Side-chain swaps in a minibinder against RecX

The target is the regulatory protein RecX from Paraglaciecola, or possibly one domain of it.

Target sequence: MAENNIKIIKHTITRLLARREHSKSELFKKLIERDFEPDECRQWIAKFCESNIQSDQRFTESLIRTRTGKGVGQRRILQELKEHDIDPDVIANMFKEAQIDWFELAKKVFIKRFSEEAGTDWKARQKQQRFMYYRGFSQEQISYALESVEK

Starting binder sequence: QNRRTIRFTGRSGSFQVRLFESRSPSSRGSKTTLAVSLVTPSGRRTKPEPLFSESTPENAASRFEILKDIADDDPDDLVDLFLRFIKRSRRRR

Predicted complex (target, then binder):
């Protein structure tokens, strides 16, 4: 019984990681949802991490790439990474390596969403700013995007 | 050079994975690299990609046994995982 459970834990982790990168915390949550014993889950997640089959660094890099490709701003990406309990040093390093121009990303997102809309009145601007803020951009980035299009 | 290797085949036999240990005299004392390469269905081997920074022979052996244990239970999914790992390493170069 216990040996059978260990084999299922290993299989589950391997299958999840074969499909995409996962954080340690995400693996733990998925295993607990399947009612596996928490200490065994922690031990095997640690083994997958030690073998470099699991990596919070690769997960972070992949998340940043995927989210910025979908036009998500830094604030929301950071919030998501914190929810995954990623080491702050890993977060900082991976943002640094990505070299994302957040101001140009905000401009690209704004143009893609609103370039064909006619509204420039007060109501349209409030909707545009609310959308961009929800996407995770800072006020300075939003202002840059708005000013770039108006000129 | 003396290398320990594990070979396993994914579903359908599309790829084989070689995990192997090689010892390096380039650092102070004996350092061990654990690397992965793929063997295509035509028999061509990809360039080995290191899985770790240099480590002691003891740490490398422990990691090798962990990988062997996983490979014995789940060769199909592990092949897919190493395919992505190698593709990622090539993109970063």
């Amino acid at each position: 019984m216990a040996e059978n459970n260990i084999k299922i834990i290993k299989h589950t982790i391997t299958r999840l990681l074969a499909r995409r990168e996962h954080s340690k915390s995400e693996l733990f949550k998925k295993l607990i949802e399947r009612d596996f014993e928490p200490d065994e889950c922690r031990q095997w997640i640690a083994k997958f991490c030690e073998s470099n089959i699991q990596s919070d660094q690769r997960f972070t890099e992949s998340l940043i790439r995927t989210r910025t490709g979908k036009g998500v701003g830094q604030r929301r990406i950071l919030q998501e990474l914190k929810e995954h309990d990623i080491d702050p040093d890993v977060i900082a390093n991976m943002f640094k390596e990505a070299q994302i121009d957040w101001f140009e990303l905000a401009k690209k997102v704004f143009i893609k969403r609103f370039s064909e809309e006619a509204g420039t009145d007060w109501k349209a601007r409030q909707k545009q700013q609310r959308f961009m803020y929800y996407r995770g951009f800072s006020q300075e980035q939003i202002s840059y995007a708005l000013e770039s299009v108006e000129k | 050079q003396n290398r320990r290797t594990i070979r396993f085949t994914g579903r359908s036999g599309s790829f084989q994975v070689r995990l192997f240990e090689s010892r390096s005299p380039s650092s102070r004392g004996s350092k061990t690299t654990l690397a992965v390469s793929l063997v295509t269905p035509s028999g061509r081997r990809t360039k080995p990609e290191p899985l770790f920074s240099e480590s002691t022979p003891e740490n490398a052996a422990s990691r090798f046994e962990i990988l062997k244990d996983i490979a014995d239970d789940d060769p199909d999914d592990l092949v897919d995982l190493f395919l992505r790992f190698i593709k990622r390493s090539r993109r970063r170069r």

Every structure described here, and every gain, loss or lack of change in binding, is a computed estimate rather than a measurement.

1. According to the structural model, F52H leaves binding to the target about the same. The binder's Phe52 lies on the fourth strand and only grazes the target's Ser51. Histidine, a smaller and more polar ring, rests against the target's Asn52 instead. Trading one modest contact for another appears to matter little, and the starting sequence remains the working design.

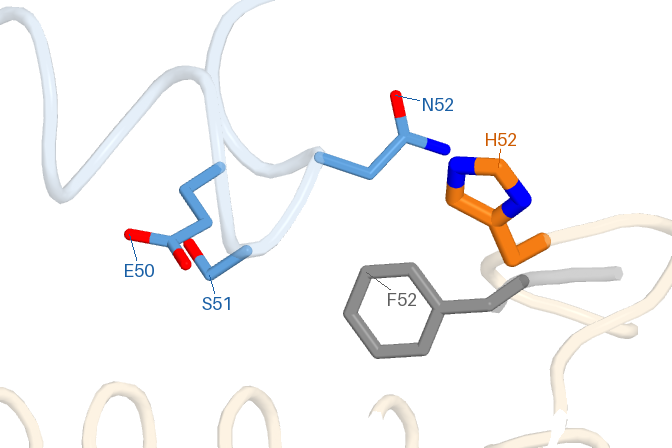
The F52H swap beside the target's Glu50, Ser51 and Asn52, with the old side chain in gray, the new one in orange and target residues in blue. The close-ups each come from a single predicted structure, whose polar contacts are dashed; the text counts only contacts that most of the models share.

2. When it comes to F52Q, at the same position, predicted binding gets worse. The model can no longer place the binder on the target with confidence, so there are no reliable new contacts to examine. Losing phenylalanine's faint touch on the target's Ser51 hardly explains this. One possibility is that a flexible, polar glutamine supports the strand less well than a more rigid side chain does. Phe52 stays in the binder.

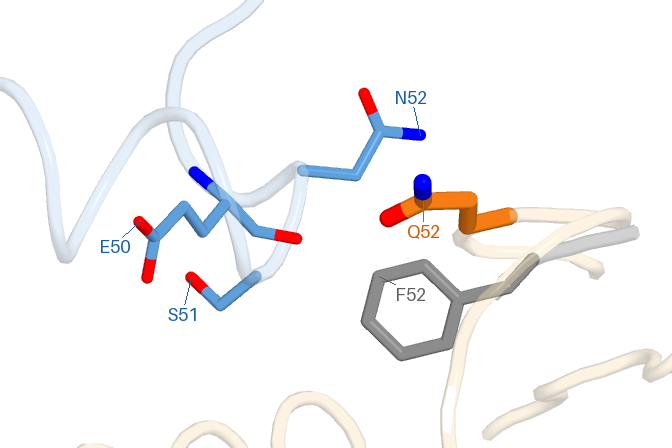
The F52Q swap, shown with the target's Glu50, Ser51 and Asn52.

3. The L81D variant shows reduced binding in the prediction. Leu81, on the binder's second helix, sits against a hydrophobic patch formed by the target's Leu17, Ala18 and Ile53. With aspartate there, no dependable bound arrangement emerges. The likely reason is that a short, charged side chain fills less of the space and would have to give up its surrounding water with no opposite charge in the patch to compensate. The working design keeps its leucine.

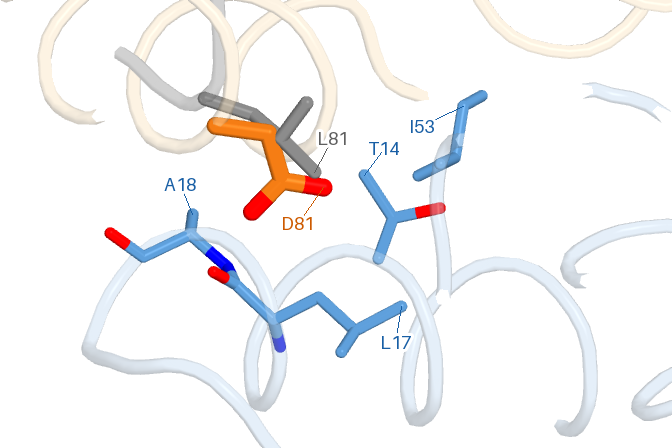
The L81D variant laid onto the earlier design's pose, with the target's Thr14, Leu17, Ala18 and Ile53.

4. With R91L, the modelled binder is likely on par with the working design. Arg91, near the end of the binder's second helix, lies close to the target's Arg65, bringing positive charges together. Leucine removes that pairing but makes no lasting contact of its own, while elsewhere the binder's Ile66 picks up the target's Ser51. The repulsion may have been mild, as it often is between mobile side chains in water. The swap is not carried forward.

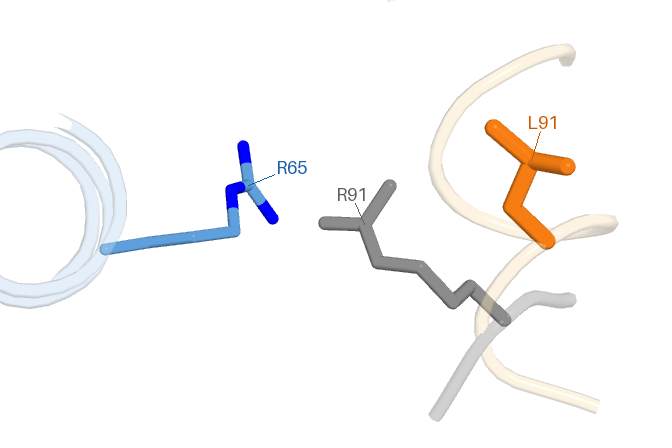
The R91L swap and the target's Arg65.

5. In the structural model, R84E has little effect on binding. The binder's Arg84, on the second helix, donates a hydrogen bond to the backbone of the target's Leu17, lies against Arg20 and forms a salt bridge with Glu21. Glutamate gives all this up and merely brushes the target's Ala18.

The binder's Arg88, however, leaves the target's Arg58 and Glu61 and hydrogen-bonds to the backbone of Leu17 and Ala18, and the binder's Leu81 gains contact with the target's Thr14. A neighboring arginine thus seems to take over part of the lost role, which could explain why a charge reversal costs so little. The working design is unchanged.

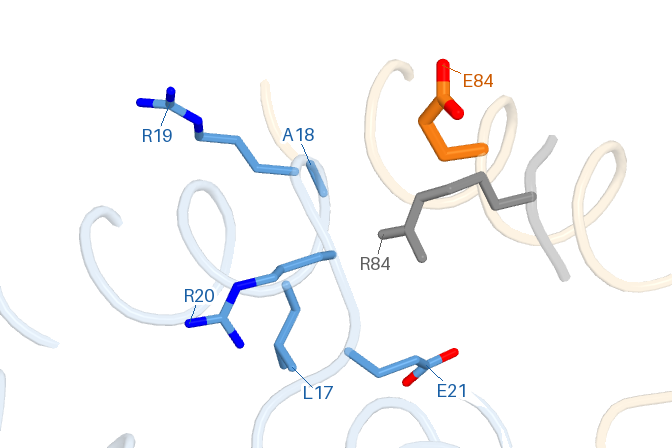
The R84E swap next to the target's Leu17, Ala18, Arg19, Arg20 and Glu21.

6. As for D69Y, computed binding gets worse. Asp69, on the binder's first helix, forms a salt bridge with the target's Lys10. Tyrosine replaces the compact negative charge with a large neutral ring, and the position of the binder on the target becomes uncertain. A hydroxyl group is probably a poor substitute for a carboxylate as the lysine's partner, although the added bulk may also contribute. Asp69 is retained.

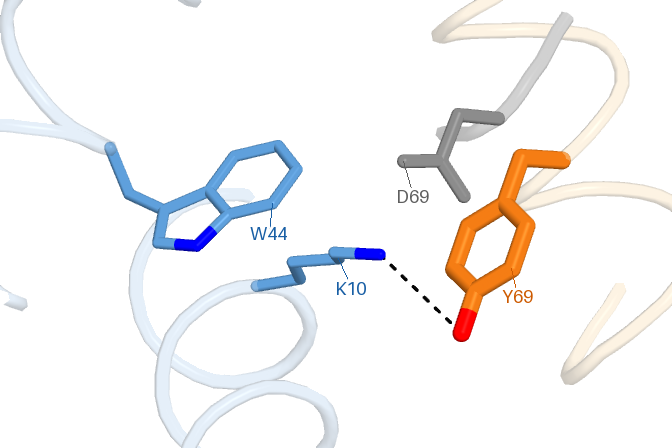
The D69Y swap with the target's Lys10 and Trp44.

7. The D69F variant shows weaker predicted binding than the working design. Phenylalanine offers the same ring as tyrosine without the hydroxyl, and again the model fails to settle on a complex. This suggests that the hydroxyl was not the trouble. Both aromatic swaps remove the salt bridge to the target's Lys10 and both add size, so they cannot separate those two causes. This variant is also set aside.

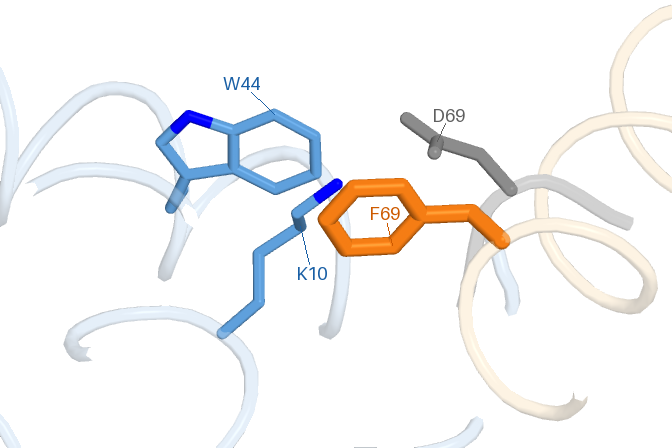
The D69F variant placed on the earlier design's pose, alongside the target's Lys10 and Trp44.

8. R91K gives a binder expected to hold about as tightly as the working design. Lysine keeps the positive charge, but it neither stays near the target's Arg65, as arginine did, nor finds another steady partner. The binder's Arg88 also ceases to crowd the like charge of the target's Arg58. Since leucine and lysine give similar results, position 91 appears to contribute little in this setting. Arg91 stays.

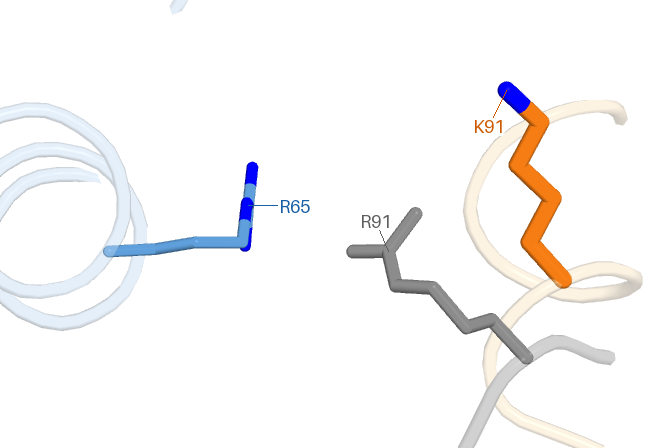
The R91K swap and the target's Arg65.

9. The structural model indicates that R88Y increases binding to the target. Arg88, on the binder's second helix, has a mixed environment: it packs against the target's Arg58 and forms a salt bridge with Glu61, but its charge sits near those of Arg58 and Arg65. Tyrosine keeps the packing on Arg58 and reaches Glu61 with a hydrogen bond. The gain plausibly comes from serving both partners without repulsion, since an aromatic ring lies comfortably against arginine and a hydroxyl can donate to glutamate.

Other contacts shift as well. The binder's Ile70 and Arg91 now pack against the target's Thr14 and Arg65, respectively. The binder's Asp73 loses its salt bridge to the target's Lys10, and Leu81 loses touch with the target's Ile53. This variant becomes the working design.

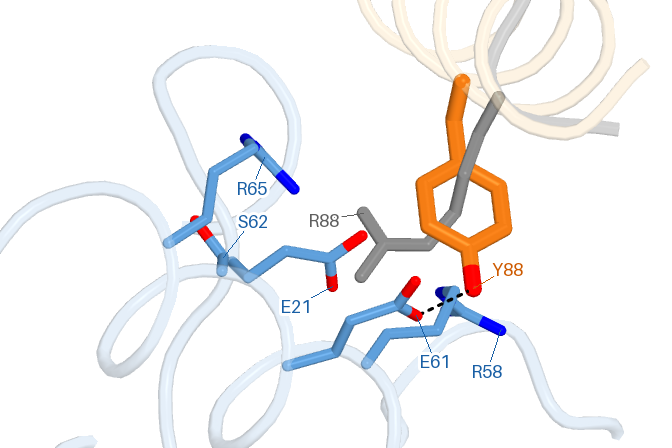
The R88Y swap among the target's Glu21, Arg58, Glu61, Ser62 and Arg65.

10. Turning to R84V, made with Tyr88 in place, predicted binding gets worse. The binder's Arg84 had been hydrogen-bonding to the backbone of the target's Leu17, packing on Arg20 and Glu21, and pairing with the charge of Glu21. Valine is short and nonpolar and only skims Ala18 and Glu21. The return of the binder's Asp73 and Leu81 to the target's Lys10 and Ile53 does not make up the difference.

Why is glutamate tolerated here when valine is not? The glutamate variant had Arg88 available to take over the backbone hydrogen bond, whereas this one does not. Valine is also less favorable in a helix. Either explanation is an inference, because the two swaps were made in different backgrounds. Arg84 is kept.

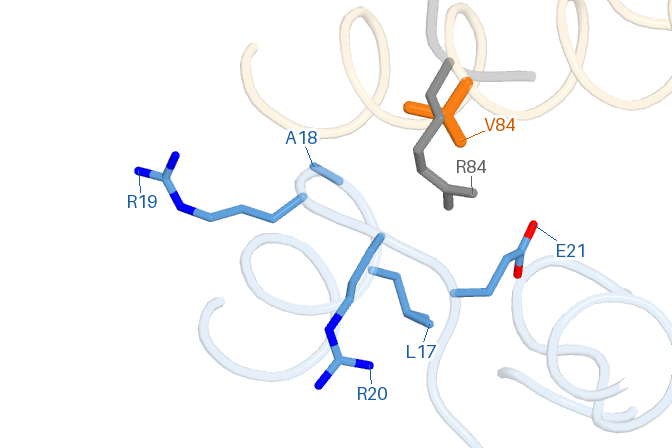
The R84V swap next to the target's Leu17, Ala18, Arg19, Arg20 and Glu21.

11. The D69L variant shows a drop in modelled binding. The salt bridge from the binder's Asp69 to the target's Lys10 is lost, and the complex again cannot be predicted with any assurance. Leucine is much closer to aspartate in size and shape than the aromatic residues are, so bulk alone is an unlikely explanation. All three replacements lack the negative charge, which points to the carboxylate as the important feature. Asp69 remains.

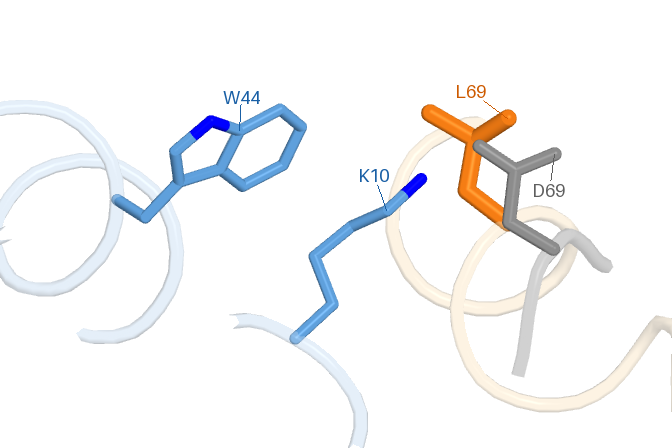
The D69L variant overlaid on the earlier design's pose, with the target's Lys10 and Trp44.

12. With R92E, the binder is predicted to be looser than the working design. Arg92, at the end of the binder's second helix, forms salt bridges with the target's Glu61 and Glu97. Glutamate loses them and puts a negative charge beside Glu61, and this change from attraction to repulsion probably accounts for the decline. Farther away, the binder's Arg63 gains packing and a backbone hydrogen bond at the target's Glu50, and Asp73 regains the target's Lys10, while the binder's Phe52 loses contact with the target's Asn52. The swap is dropped.

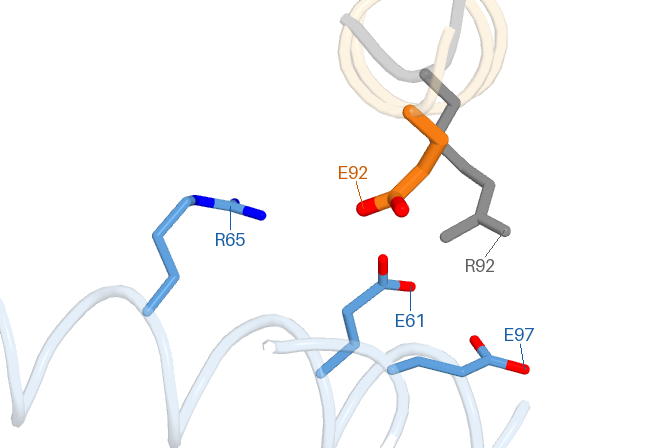
The R92E swap with the target's Glu61, Arg65 and Glu97.

13. According to the model, F52V increases binding to the target. In the working design the binder's Phe52 rests on the target's Asn52, whereas the smaller valine packs on the target's Ser51. The binder's neighboring Leu51 now packs against the target's Asn52, and its Arg63 lies against the target's Glu50 and hydrogen-bonds to that residue's backbone.

Valine branches close to the main chain and favors strands, so it may steady this segment while leaving room for a closer fit. That reading is consistent with histidine, another ring, changing little and flexible glutamine doing harm. The Arg63 contacts also appeared with R92E, so they do not guarantee a gain. Val52 joins Tyr88 in the working design.

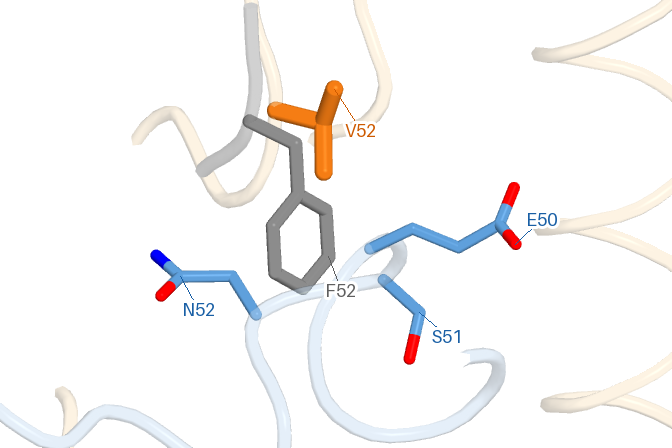
The F52V swap, with the old binder laid onto the new pose beside the target's Glu50, Ser51 and Asn52.

14. In the case of I66L, computed binding gets better. Ile66, on the binder's first helix, packs against the target's Lys47. Leucine keeps that contact and also reaches the target's Phe48, although the binder's Phe82 loses contact with the target's Ile53. The two side chains are isomers, so the difference is one of shape. Leucine branches farther from the backbone, which seems to bring its nonpolar tip to the aromatic ring, and its greater preference for helices may help too. Leu66 is carried forward.

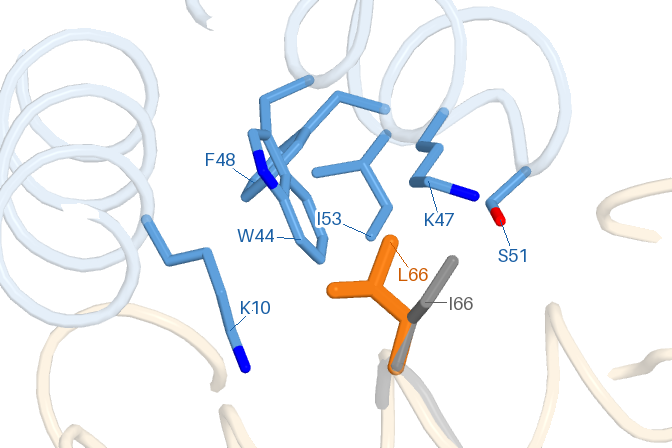
The I66L swap among the target's Lys10, Trp44, Lys47, Phe48, Ser51 and Ile53.

15. The D80A variant shows essentially unchanged predicted binding. Asp80, on the binder's second helix, makes only marginal contact with the target's Ala18, and alanine does the same. Unlike Asp69, this aspartate has no salt bridge to the target to lose, which is probably why its charge is dispensable. The working design keeps Asp80.

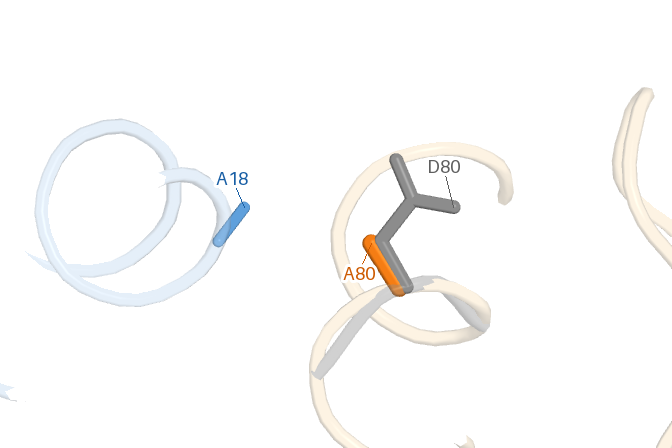
The D80A swap beside the target's Ala18.

16. F85H yields a binder that the model expects to be looser than the working design. Phe85, on the binder's second helix, packs against the target's Arg58. Histidine makes only glancing contact with the target's Arg58 and Asn52. The binder's Leu51 also loses its packing on the target's Asn52, while Leu81 gains contact with the target's Ala18. A smaller, more polar ring presumably offers the arginine a poorer surface to lie against. Phe85 is retained.

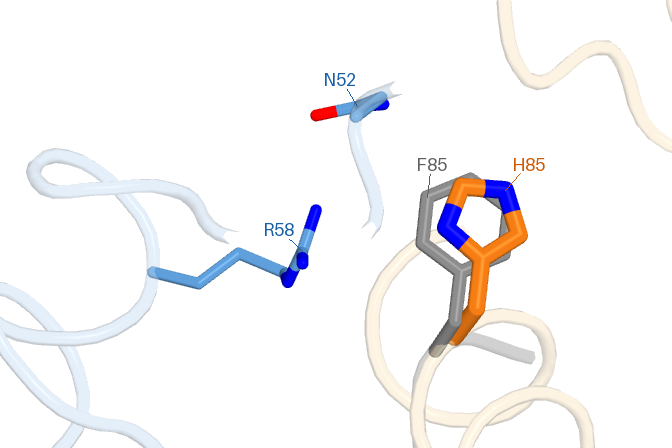
The F85H swap with the target's Asn52 and Arg58.

17. In the structural model, D74H leaves binding much as it was. Asp74, in the loop between the binder's helices, hydrogen-bonds to the target's His11 and packs against it. Histidine preserves both interactions. This site therefore seems content with a hydrogen-bonding partner, whether or not it is negatively charged. The swap is not adopted.

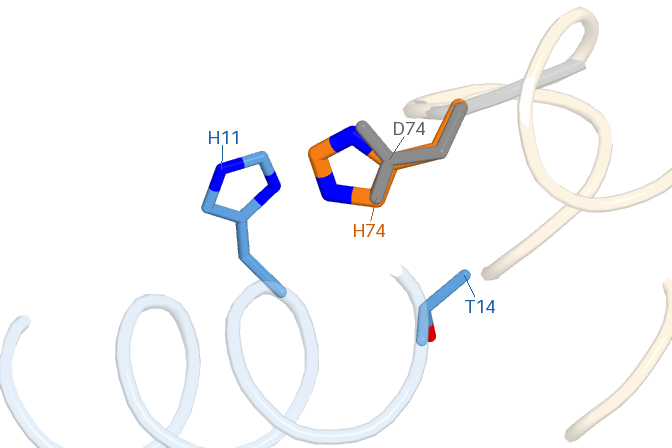
The D74H swap near the target's His11 and Thr14.

The best design overall carries R88Y, F52V and I66L. It is predicted to bind far better than the starting design, and its interface is modelled with confidence.

Final binder sequence: QNRRTIRFTGRSGSFQVRLFESRSPSSRGSKTTLAVSLVTPSGRRTKPEPLVSESTPENAASRFELLKDIADDDPDDLVDLFLRFIKYSRRRR

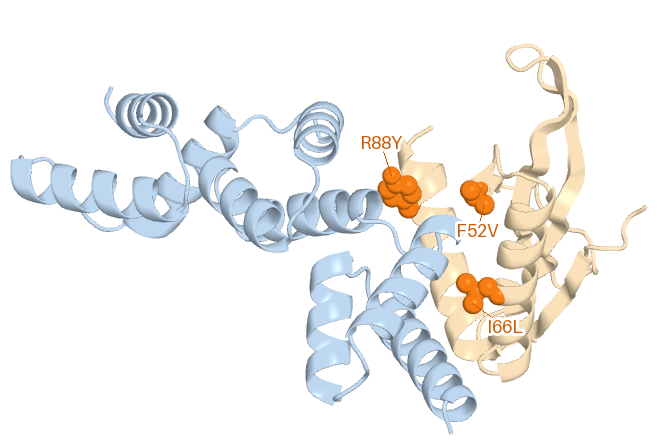
The whole final complex, with the target in pale blue, the binder in pale orange and the side chains that differ from the start as orange spheres.

For this target, the predictions favor a well-fitted hydrophobic center. The binder's Leu66 and Ile70 cover the target's Phe48, while Leu67 and Leu81 meet the target's Ile53, with Leu81 also reaching Leu17. Leucine is preferred to isoleucine at binder position 66, and aspartate is best avoided at 81. On the adjoining strand, the binder's Leu51 makes a backbone hydrogen bond to the target's Asn52, and position 52 does best with compact valine and worst with glutamine.

Around the target's Arg58, the predictions favor aromatic rings: phenylalanine rather than histidine at binder position 85, and tyrosine rather than arginine at 88. In the final model, Tyr88 packs on the target's Arg58 and Glu61 and hydrogen-bonds to Gln57.

Elsewhere they favor matched charges. The binder's Asp69 pairs with the target's Lys10 and should not give way to a hydrophobic or aromatic residue. The binder's Arg84 serves the target's Glu21 and the backbone of Leu17 and Ala18, beyond the reach of a short valine. The binder's Arg92 pairs with the target's Glu97 in an acidic region where glutamate is disfavored. Binder positions 74, 80 and 91 tolerate the swaps tried and appear to offer the most freedom.